The starting design is an 81-residue minibinder that lays its first strand along a strand of its target, a phage protein, while its second strand, a loop and its second helix cover a neighboring target helix.

Target sequence: MEKITEYYLVEVDKRGEESCLMQNYSNSFVRGASPNTAYKFKEEEQVKQVCAMQNMLAGIFKNGAKTYYVKQDITRNSFDEKGEPYKKDREDESDSLEV

Starting binder sequence: GPPEIFKFPDTVKGLAITVTLVFPAGSTELKLLGIEIRNLSDDPAKKARFDRSKKEFDARFKAAKTLKEQMQALADFVDSQ

Backbone model:
Amino acid sequence: MEKITEYYLVEVDKRGEESCLMQNYSNSFVRGASPNTAYKFKEEEQVKQVCAMQNMLAGIFKNGAKTYYVKQDITRNSFDEKGEPYKKDREDESDSLEV
Amino acid sequence: GPPEIFKFPDTVKGLAITVTLVFPAGSTELKLLGIEIRNLSDDPAKKARFDRSKKEFDARFKAAKTLKEQMQALADFVDSQ
């Protein structure tokens, strides 16, 4: 079992349309991503600050947009072709909660 | 790990503005790295206004001691266009 917590940003434009934010190869945030392709933050403290900055910029530019962030908790279970748990070198990811 | 850089490009009032932010290496504190502003208009009157306002913005941004002051300088510059 693999457990992953990630955070991503969602921008709501002035028309109410939502899109996730991803980074291109130049580190620029671009719109139009899905949750699957959105840039993922590992620390909530980081995504909170970027979210707040985006909202500050939206106010300065008066573009009518608003940004929020999503906490995504993922549990992944691996199986072999017979549907049995797939054995790995480490089976229990939950033991590393403090890493 | 290495510093994490985020660029926020936008277009407003005929301006291309990019705000660059960074999480310095090993830090969770977001810092403003810089603001780039380009005039997209070829109109001579708008270009003259941009040039005057940009000089004032640059001086004010350089003198700013806090993020709030930096962002206020940007806000006033955008409003002046």

The backbone of binder K7 pairs with target N27 and F29, and binder F6 and F8 both rest on F29. Binder I17, V19, L21, M71 and their neighbors meet a hydrophobic stretch of the target helix made of M53, M56, L57, I60 and F61. Salt bridges join binder D10 to target R31 and binder D79 to target K62.

Every structure and every effect on binding described here comes from computation, not from experiment. Each mutant is made from, and compared with, the best design so far, called the baseline.

What does D10->G do in the binder's first strand? Predicted affinity increases, and this mutant becomes the baseline. D10 forms a salt bridge with target R31 and lies against F61, whereas glycine gives up the bridge and only grazes F61. The lost contacts do not explain the gain. Glycine may relieve crowding or allow a backbone shape that other residues resist.

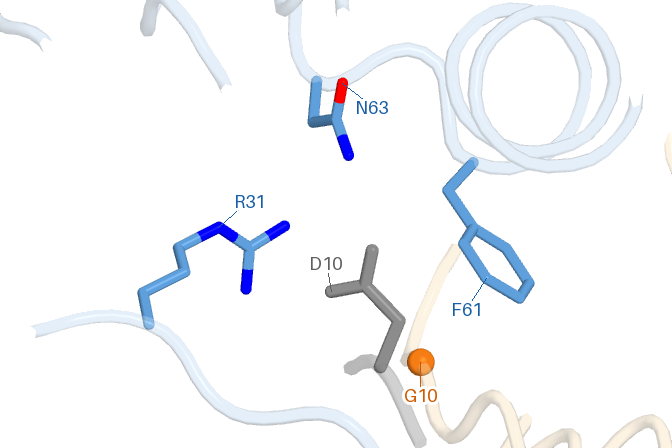
D10->G is shown with target R31, F61 and N63, with the old side chain in gray, the new one in orange and target residues in blue. The close-ups each come from a single predicted structure, whose polar contacts are dashed; the description keeps to bonds found in a majority of the models.

How does A63->K in the binder's first helix fare? Predicted affinity is about the same, so the baseline stays. Neither the short alanine nor the long, charged lysine keeps any contact with the target, which probably accounts for the indifference.

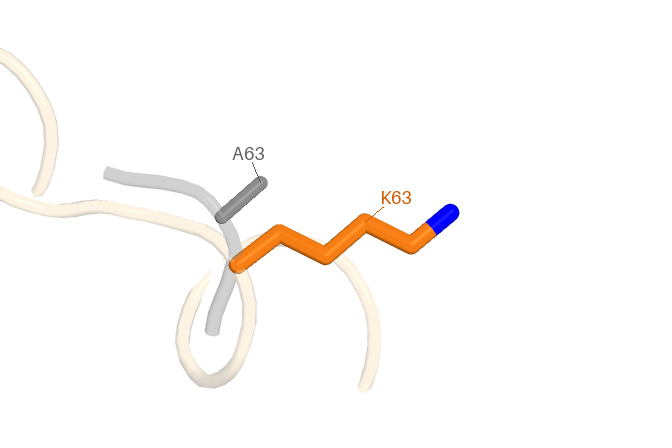
A63->K is shown, with no target residue close enough to draw.

What if A63->K comes with E4->K in the first strand? Predicted affinity is higher, and both mutations are carried forward. Binder E4 hydrogen-bonds to target Y39, while K4 bonds to Q46 on the target helix. Binder S27 also gains a backbone hydrogen bond to Q46, though binder K7 loses its backbone pairing with target F29. Since A63->K is neutral alone and still touches nothing, E4->K is the likely cause, perhaps through better anchoring around Q46.

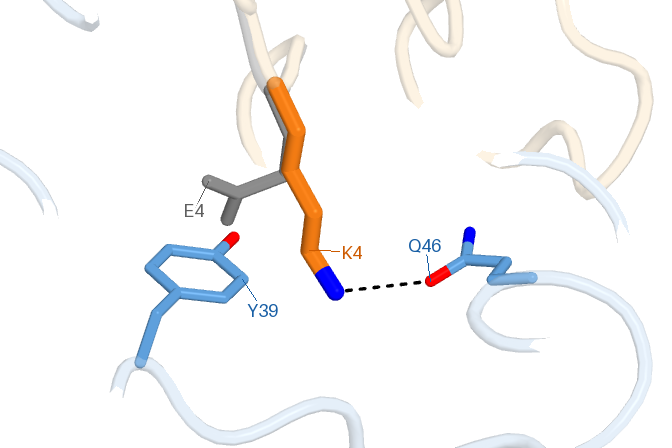
E4->K is shown with target Y39 and Q46.

What comes of L67->W and D79->T, both in the second helix? Predicted affinity decreases, and the pair is dropped. Binder L67 touches target M53, and tryptophan spreads onto Q49, A52 and M56 as well. Threonine, however, forfeits the salt bridge from D79 to target K62, and binder T28 loses its hydrogen bond to target E45. The added bulk or the lost polar bonds could be responsible.

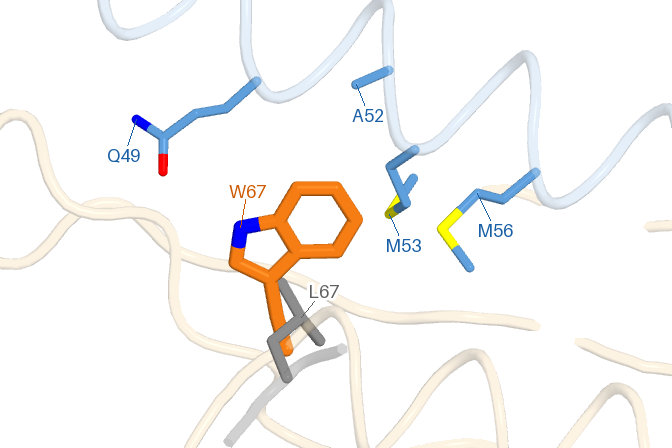
L67->W is shown with target Q49, A52, M53 and M56.

How does the first strand respond to F8->Y? Predicted affinity is lower, so F8 stays. The phenylalanine sits against target F29, Q54 and L57. Tyrosine adds a hydrogen bond to Q54 but leaves F29, and the backbone bonds from binder I5 to target Q23 and from binder K7 to target N27 disappear. Accommodating the hydroxyl seems to disturb the strand pairing.

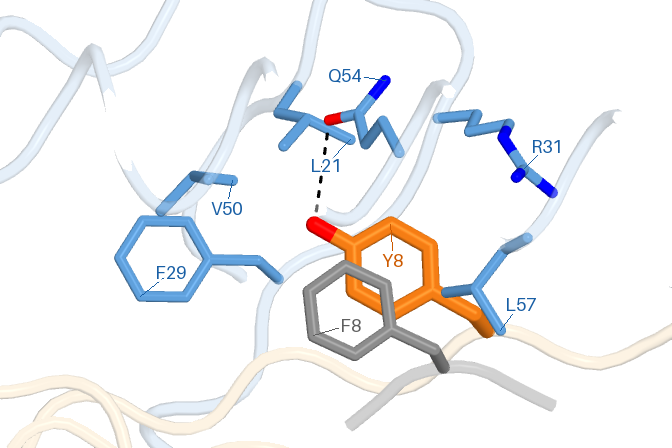
F8->Y appears among target L21, F29, R31, V50, Q54 and L57.

What about P2->L near the binder's N-terminus, with G34->K in its third strand? Predicted affinity increases, and both mutations join the baseline. Neither position holds a lasting contact with the target before or after, so the contacts offer no explanation. Replacing a flexible glycine in a strand might steady the binder's fold, but neither mutation is tested alone.

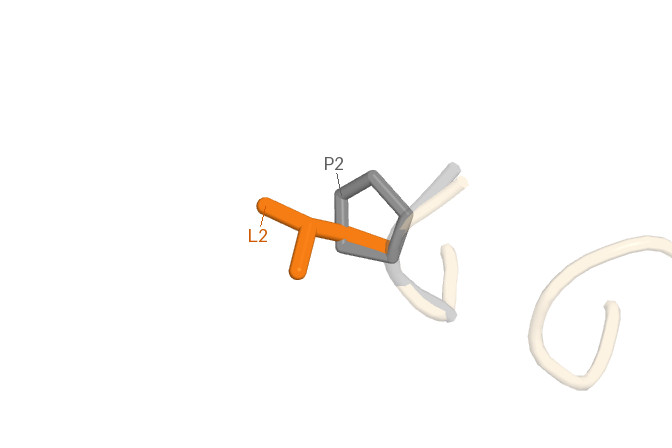
P2->L is shown, with no target residue near enough to include.

What happens with L21->W in the second strand? This mutant has lower predicted affinity and is set aside. Leucine and tryptophan both meet target M53, so the larger ring finds no new partner. Binder K7 and F8 gain contacts, while binder I5 slips off target N27 and binder T28 off E43 and E45. The extra bulk may shift how the whole binder sits.

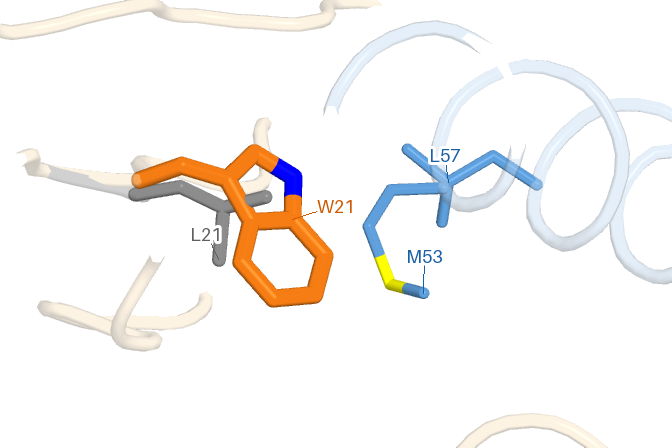
L21->W is shown beside target M53 and L57.

What do L30->P in the loop and L33->P in the third strand do together? Predicted affinity hardly moves, and the baseline is retained. Binder L30 touches target Q49 and V50 and makes a backbone hydrogen bond to Q49. P30 keeps only the packing against Q49, and P33 brushes target M53, which L33 does not reach. New contacts from binder F6 and F8 to target V50 may offset the losses.

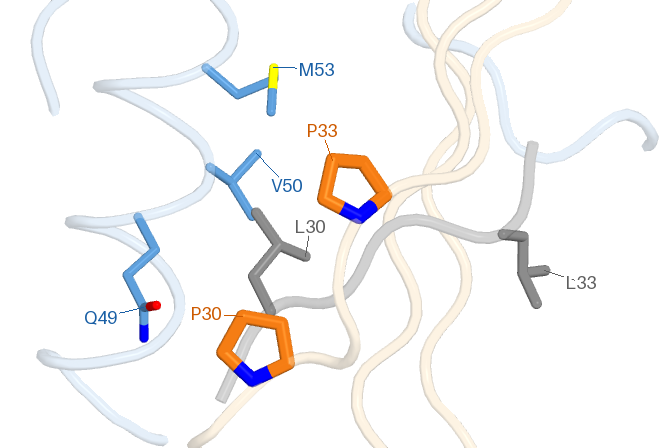
L30->P and L33->P are shown with target Q49, V50 and M53.

How does I5->H in the first strand turn out? Predicted affinity decreases, and I5 remains. Both residues make the backbone hydrogen bond to target Q23, but histidine lacks the isoleucine's contact with N27, and binder K7 stops packing there too. A branched, nonpolar side chain, well suited to strands, may hold this edge in place better than a polar ring.

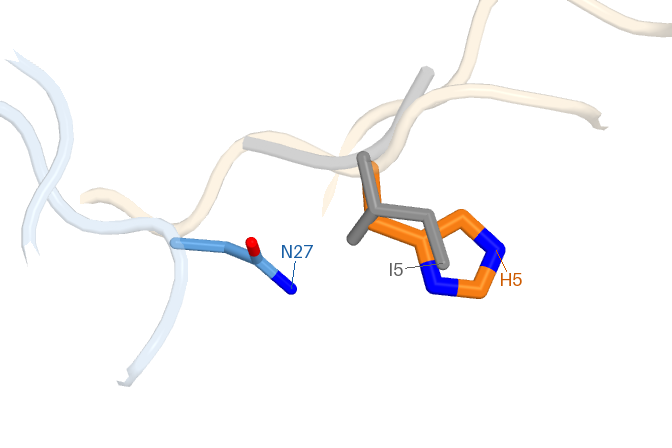
I5->H is shown next to target N27.

What is the effect of G10->V in the same strand? Predicted affinity is far lower, and glycine stays. Valine presses against target F61, which glycine only skims. The first strand gains contacts with target S28 and F29, but binder M71 loses target L57 and binder T28 loses E43. A branched side chain here may act as a wedge that loosens other parts of the interface.

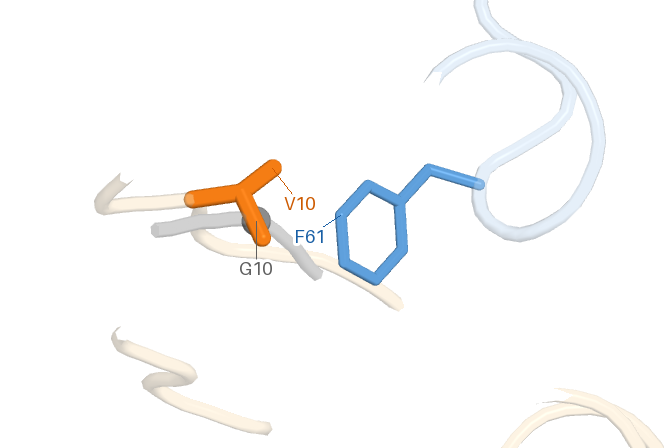
G10->V is shown with target F61.

What does M71->Y do in the second helix? It lowers predicted affinity and is not kept. Methionine and tyrosine touch the same target residues, M53, M56 and L57, so the contacts alone do not account for the result. A flexible methionine may mold to this nonpolar patch better than a rigid ring with a polar tip.

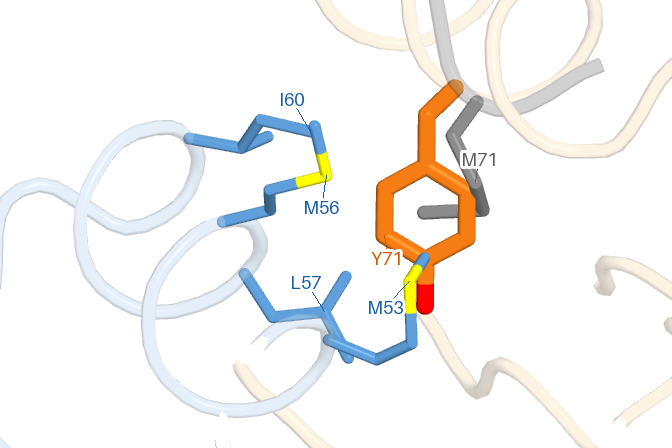
M71->Y appears with target M53, M56, L57 and I60.

How do K7->T and G10->I fare together in the first strand? Predicted affinity decreases, and neither is adopted. Like lysine, T7 pairs with and leans on target N27, and it adds a backbone hydrogen bond to S28. I10 turns glycine's faint touch on target F61 into full contact, as valine does. That parallel makes position 10 the likelier cause, although K7->T is not tested separately.

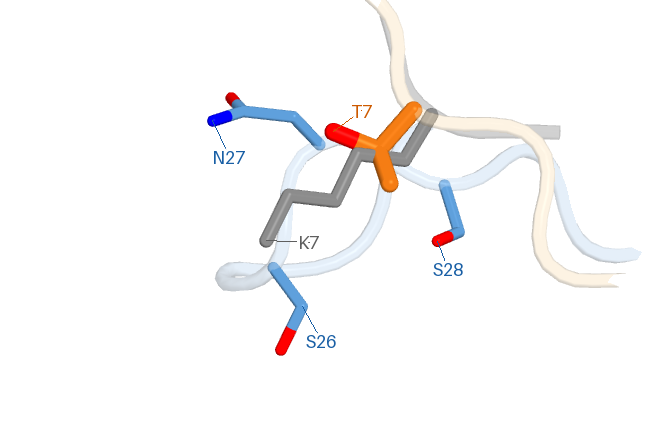
K7->T is shown with target S26, N27 and S28.

What follows from V19->W in the second strand with V78->L in the second helix? Predicted affinity is lower, so both valines stay. Binder V19 touches only target L57, while tryptophan also reaches F61 and hydrogen-bonds to Q54. L78 keeps the valine's contact with target I60 and adds F61. Meanwhile binder F8 loses L57, and binder I5 and K7 no longer pack against target N27. The larger residues may displace neighbors that already fit, though their separate effects are unknown.

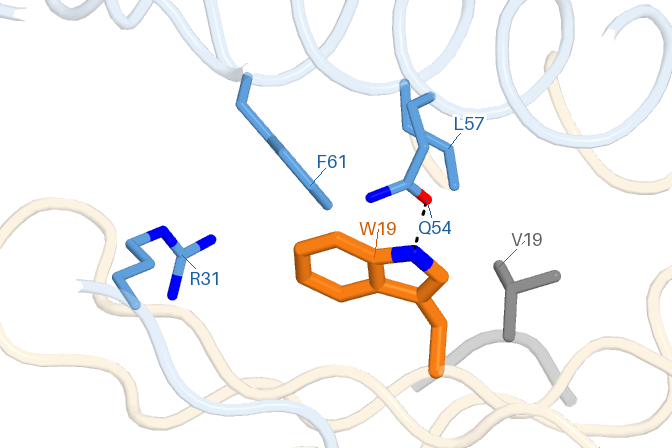
V19->W is shown among target R31, Q54, L57 and F61.

What about two loop mutations, K13->R and T28->M? Predicted affinity is essentially unchanged, and the baseline stands. R13 just reaches target K62, where lysine has no stable contact. M28 lacks the threonine's hydrogen bond to target E45, but it still lies against E43, E45 and Q46 and keeps the backbone bond to Q49. This suggests that the hydroxyl of T28 is dispensable.

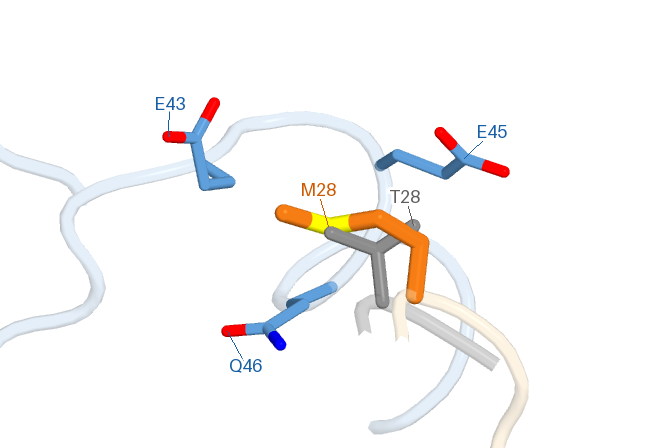
T28->M is shown with target E43, E45 and Q46.

How does E29->L, also in a binder loop, compare? Predicted affinity stays level, and E29 is retained. Glutamate and leucine each make only glancing contact with target Q49, so the target probably senses little of the switch from charged to nonpolar.

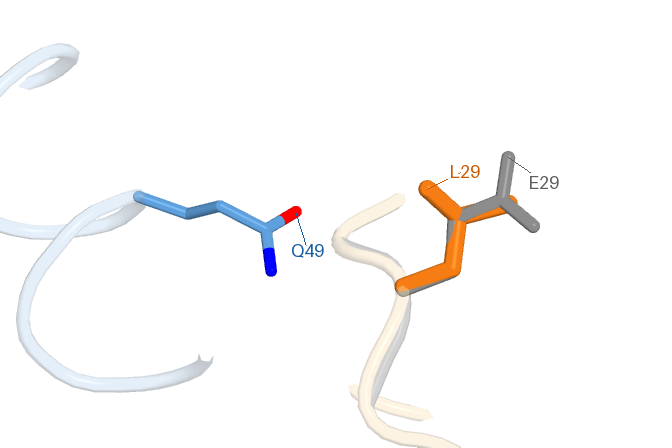
E29->L is shown beside target Q49.

What results from T11->M in the first strand and K13->Y in the following loop? There is no appreciable change in predicted affinity, and neither is carried forward. Position 11 only brushes target F61 with either side chain. Y13 settles against target K62, a contact that K13 lacks, but this peripheral packing appears to add little.

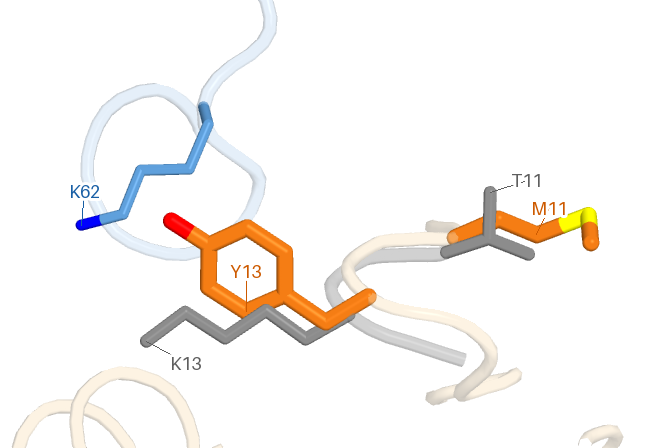
K13->Y and T11->M are shown with target K62.

What happens when F6->T in the first strand is paired with V78->F in the second helix? Predicted affinity decreases sharply, and the mutant is discarded. Binder F6 nestles among target F29, Y39 and F41. Threonine keeps only F29 of those three and gains a hydrogen bond to Q23. F78 adds target F61 to the valine's contact with I60, while binder M71 loses L57. Leaving the aromatic cluster is a plausible cost, but crowding at position 78 may contribute.

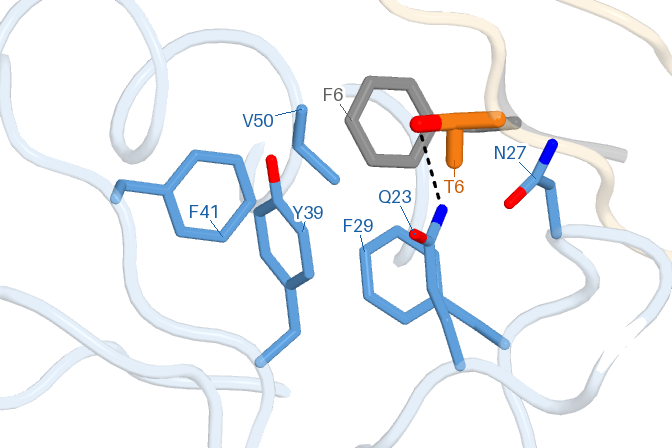
F6->T appears with target Q23, N27, F29, Y39, F41 and V50.

What do K7->E in the first strand and D79->P in the second helix bring? Predicted affinity is much the same, leaving the baseline in place. E7 preserves the lysine's backbone pairing and packing with target N27 despite its opposite charge, which suggests that charge matters little here. Binder D79 only grazes target K62 in this baseline, so proline probably has little to lose by making no contact.

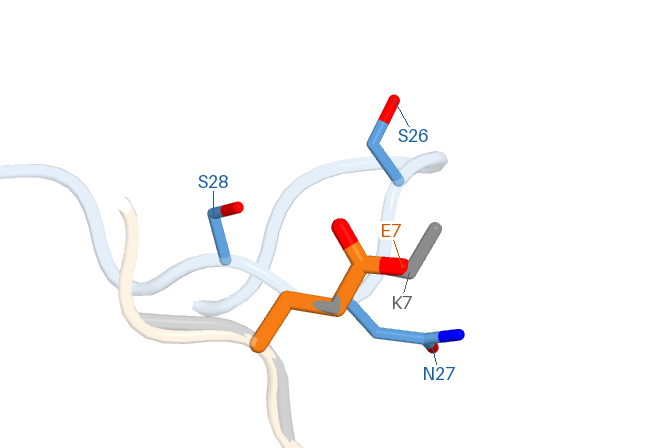
K7->E is shown with target S26, N27 and S28.

How do F6->I in the first strand and I17->L in the second work out? Predicted affinity is lower, and both are left behind. I6 touches target F29 and V50 but misses Y39 and F41, which phenylalanine reaches. Position 17 rests on target F61 either way. Both replacements of F6 thus lose the same two aromatic partners, suggesting that the ring matters, though each comes with a second mutation.

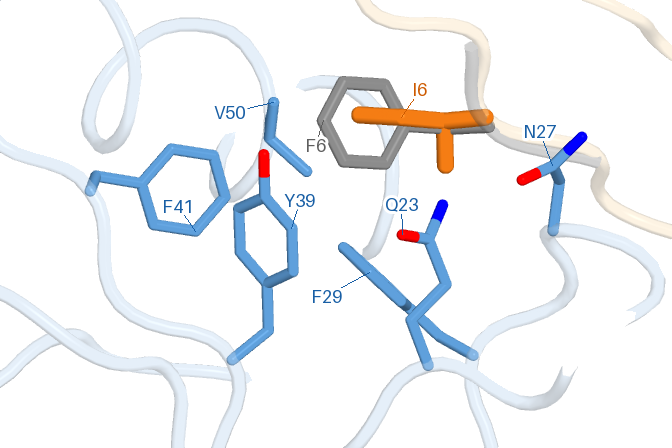
F6->I appears with target Q23, N27, F29, Y39, F41 and V50.

The best design overall carries P2->L, E4->K, D10->G, G34->K and A63->K. Its predicted affinity is far higher than that of the starting design, and its interface is modelled with confidence.

Final binder sequence: GLPKIFKFPGTVKGLAITVTLVFPAGSTELKLLKIEIRNLSDDPAKKARFDRSKKEFDARFKKAKTLKEQMQALADFVDSQ

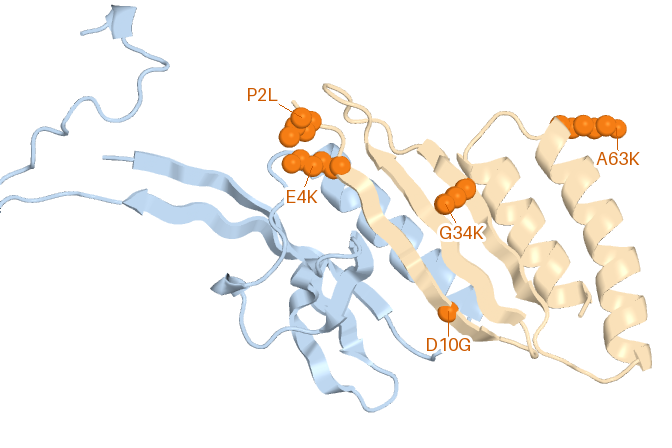
The whole final complex is shown with the target in pale blue, the binder in pale orange and the side chains that differ from the start as orange spheres.

Against this target, the predictions favor a binder strand whose backbone bonds to target Q23 and N27. Along that strand they prefer isoleucine over histidine at position 5, phenylalanine at 6 for the target's F29, Y39 and F41 cluster, and phenylalanine over tyrosine at 8. Glycine does best of the residues tried at 10, and lysine at 4, reaching target Q46, appears to help.

Across the target helix, the favored design keeps nonpolar side chains of modest size: binder V12 and I17 on target F61, V19 on L57, L21 and L67 on M53, a flexible M71 on M53, M56 and L57, and L74, A75 and V78 on I60. Binder F23 covers target Q46 and V50, while the loop from binder S27 to L30 supplies backbone hydrogen bonds to Q46 and Q49 and tolerates several substitutions.

The predictions disfavor branched side chains at binder position 10 and large rings at 21 and 71. Less certainly, because the mutations come in pairs, they also disfavor losing the ring at 6 or adding bulk at 19, 67 and 78. Extra contacts do not reliably raise predicted affinity here, and the preferred side chains are those that fit without unsettling their neighbors.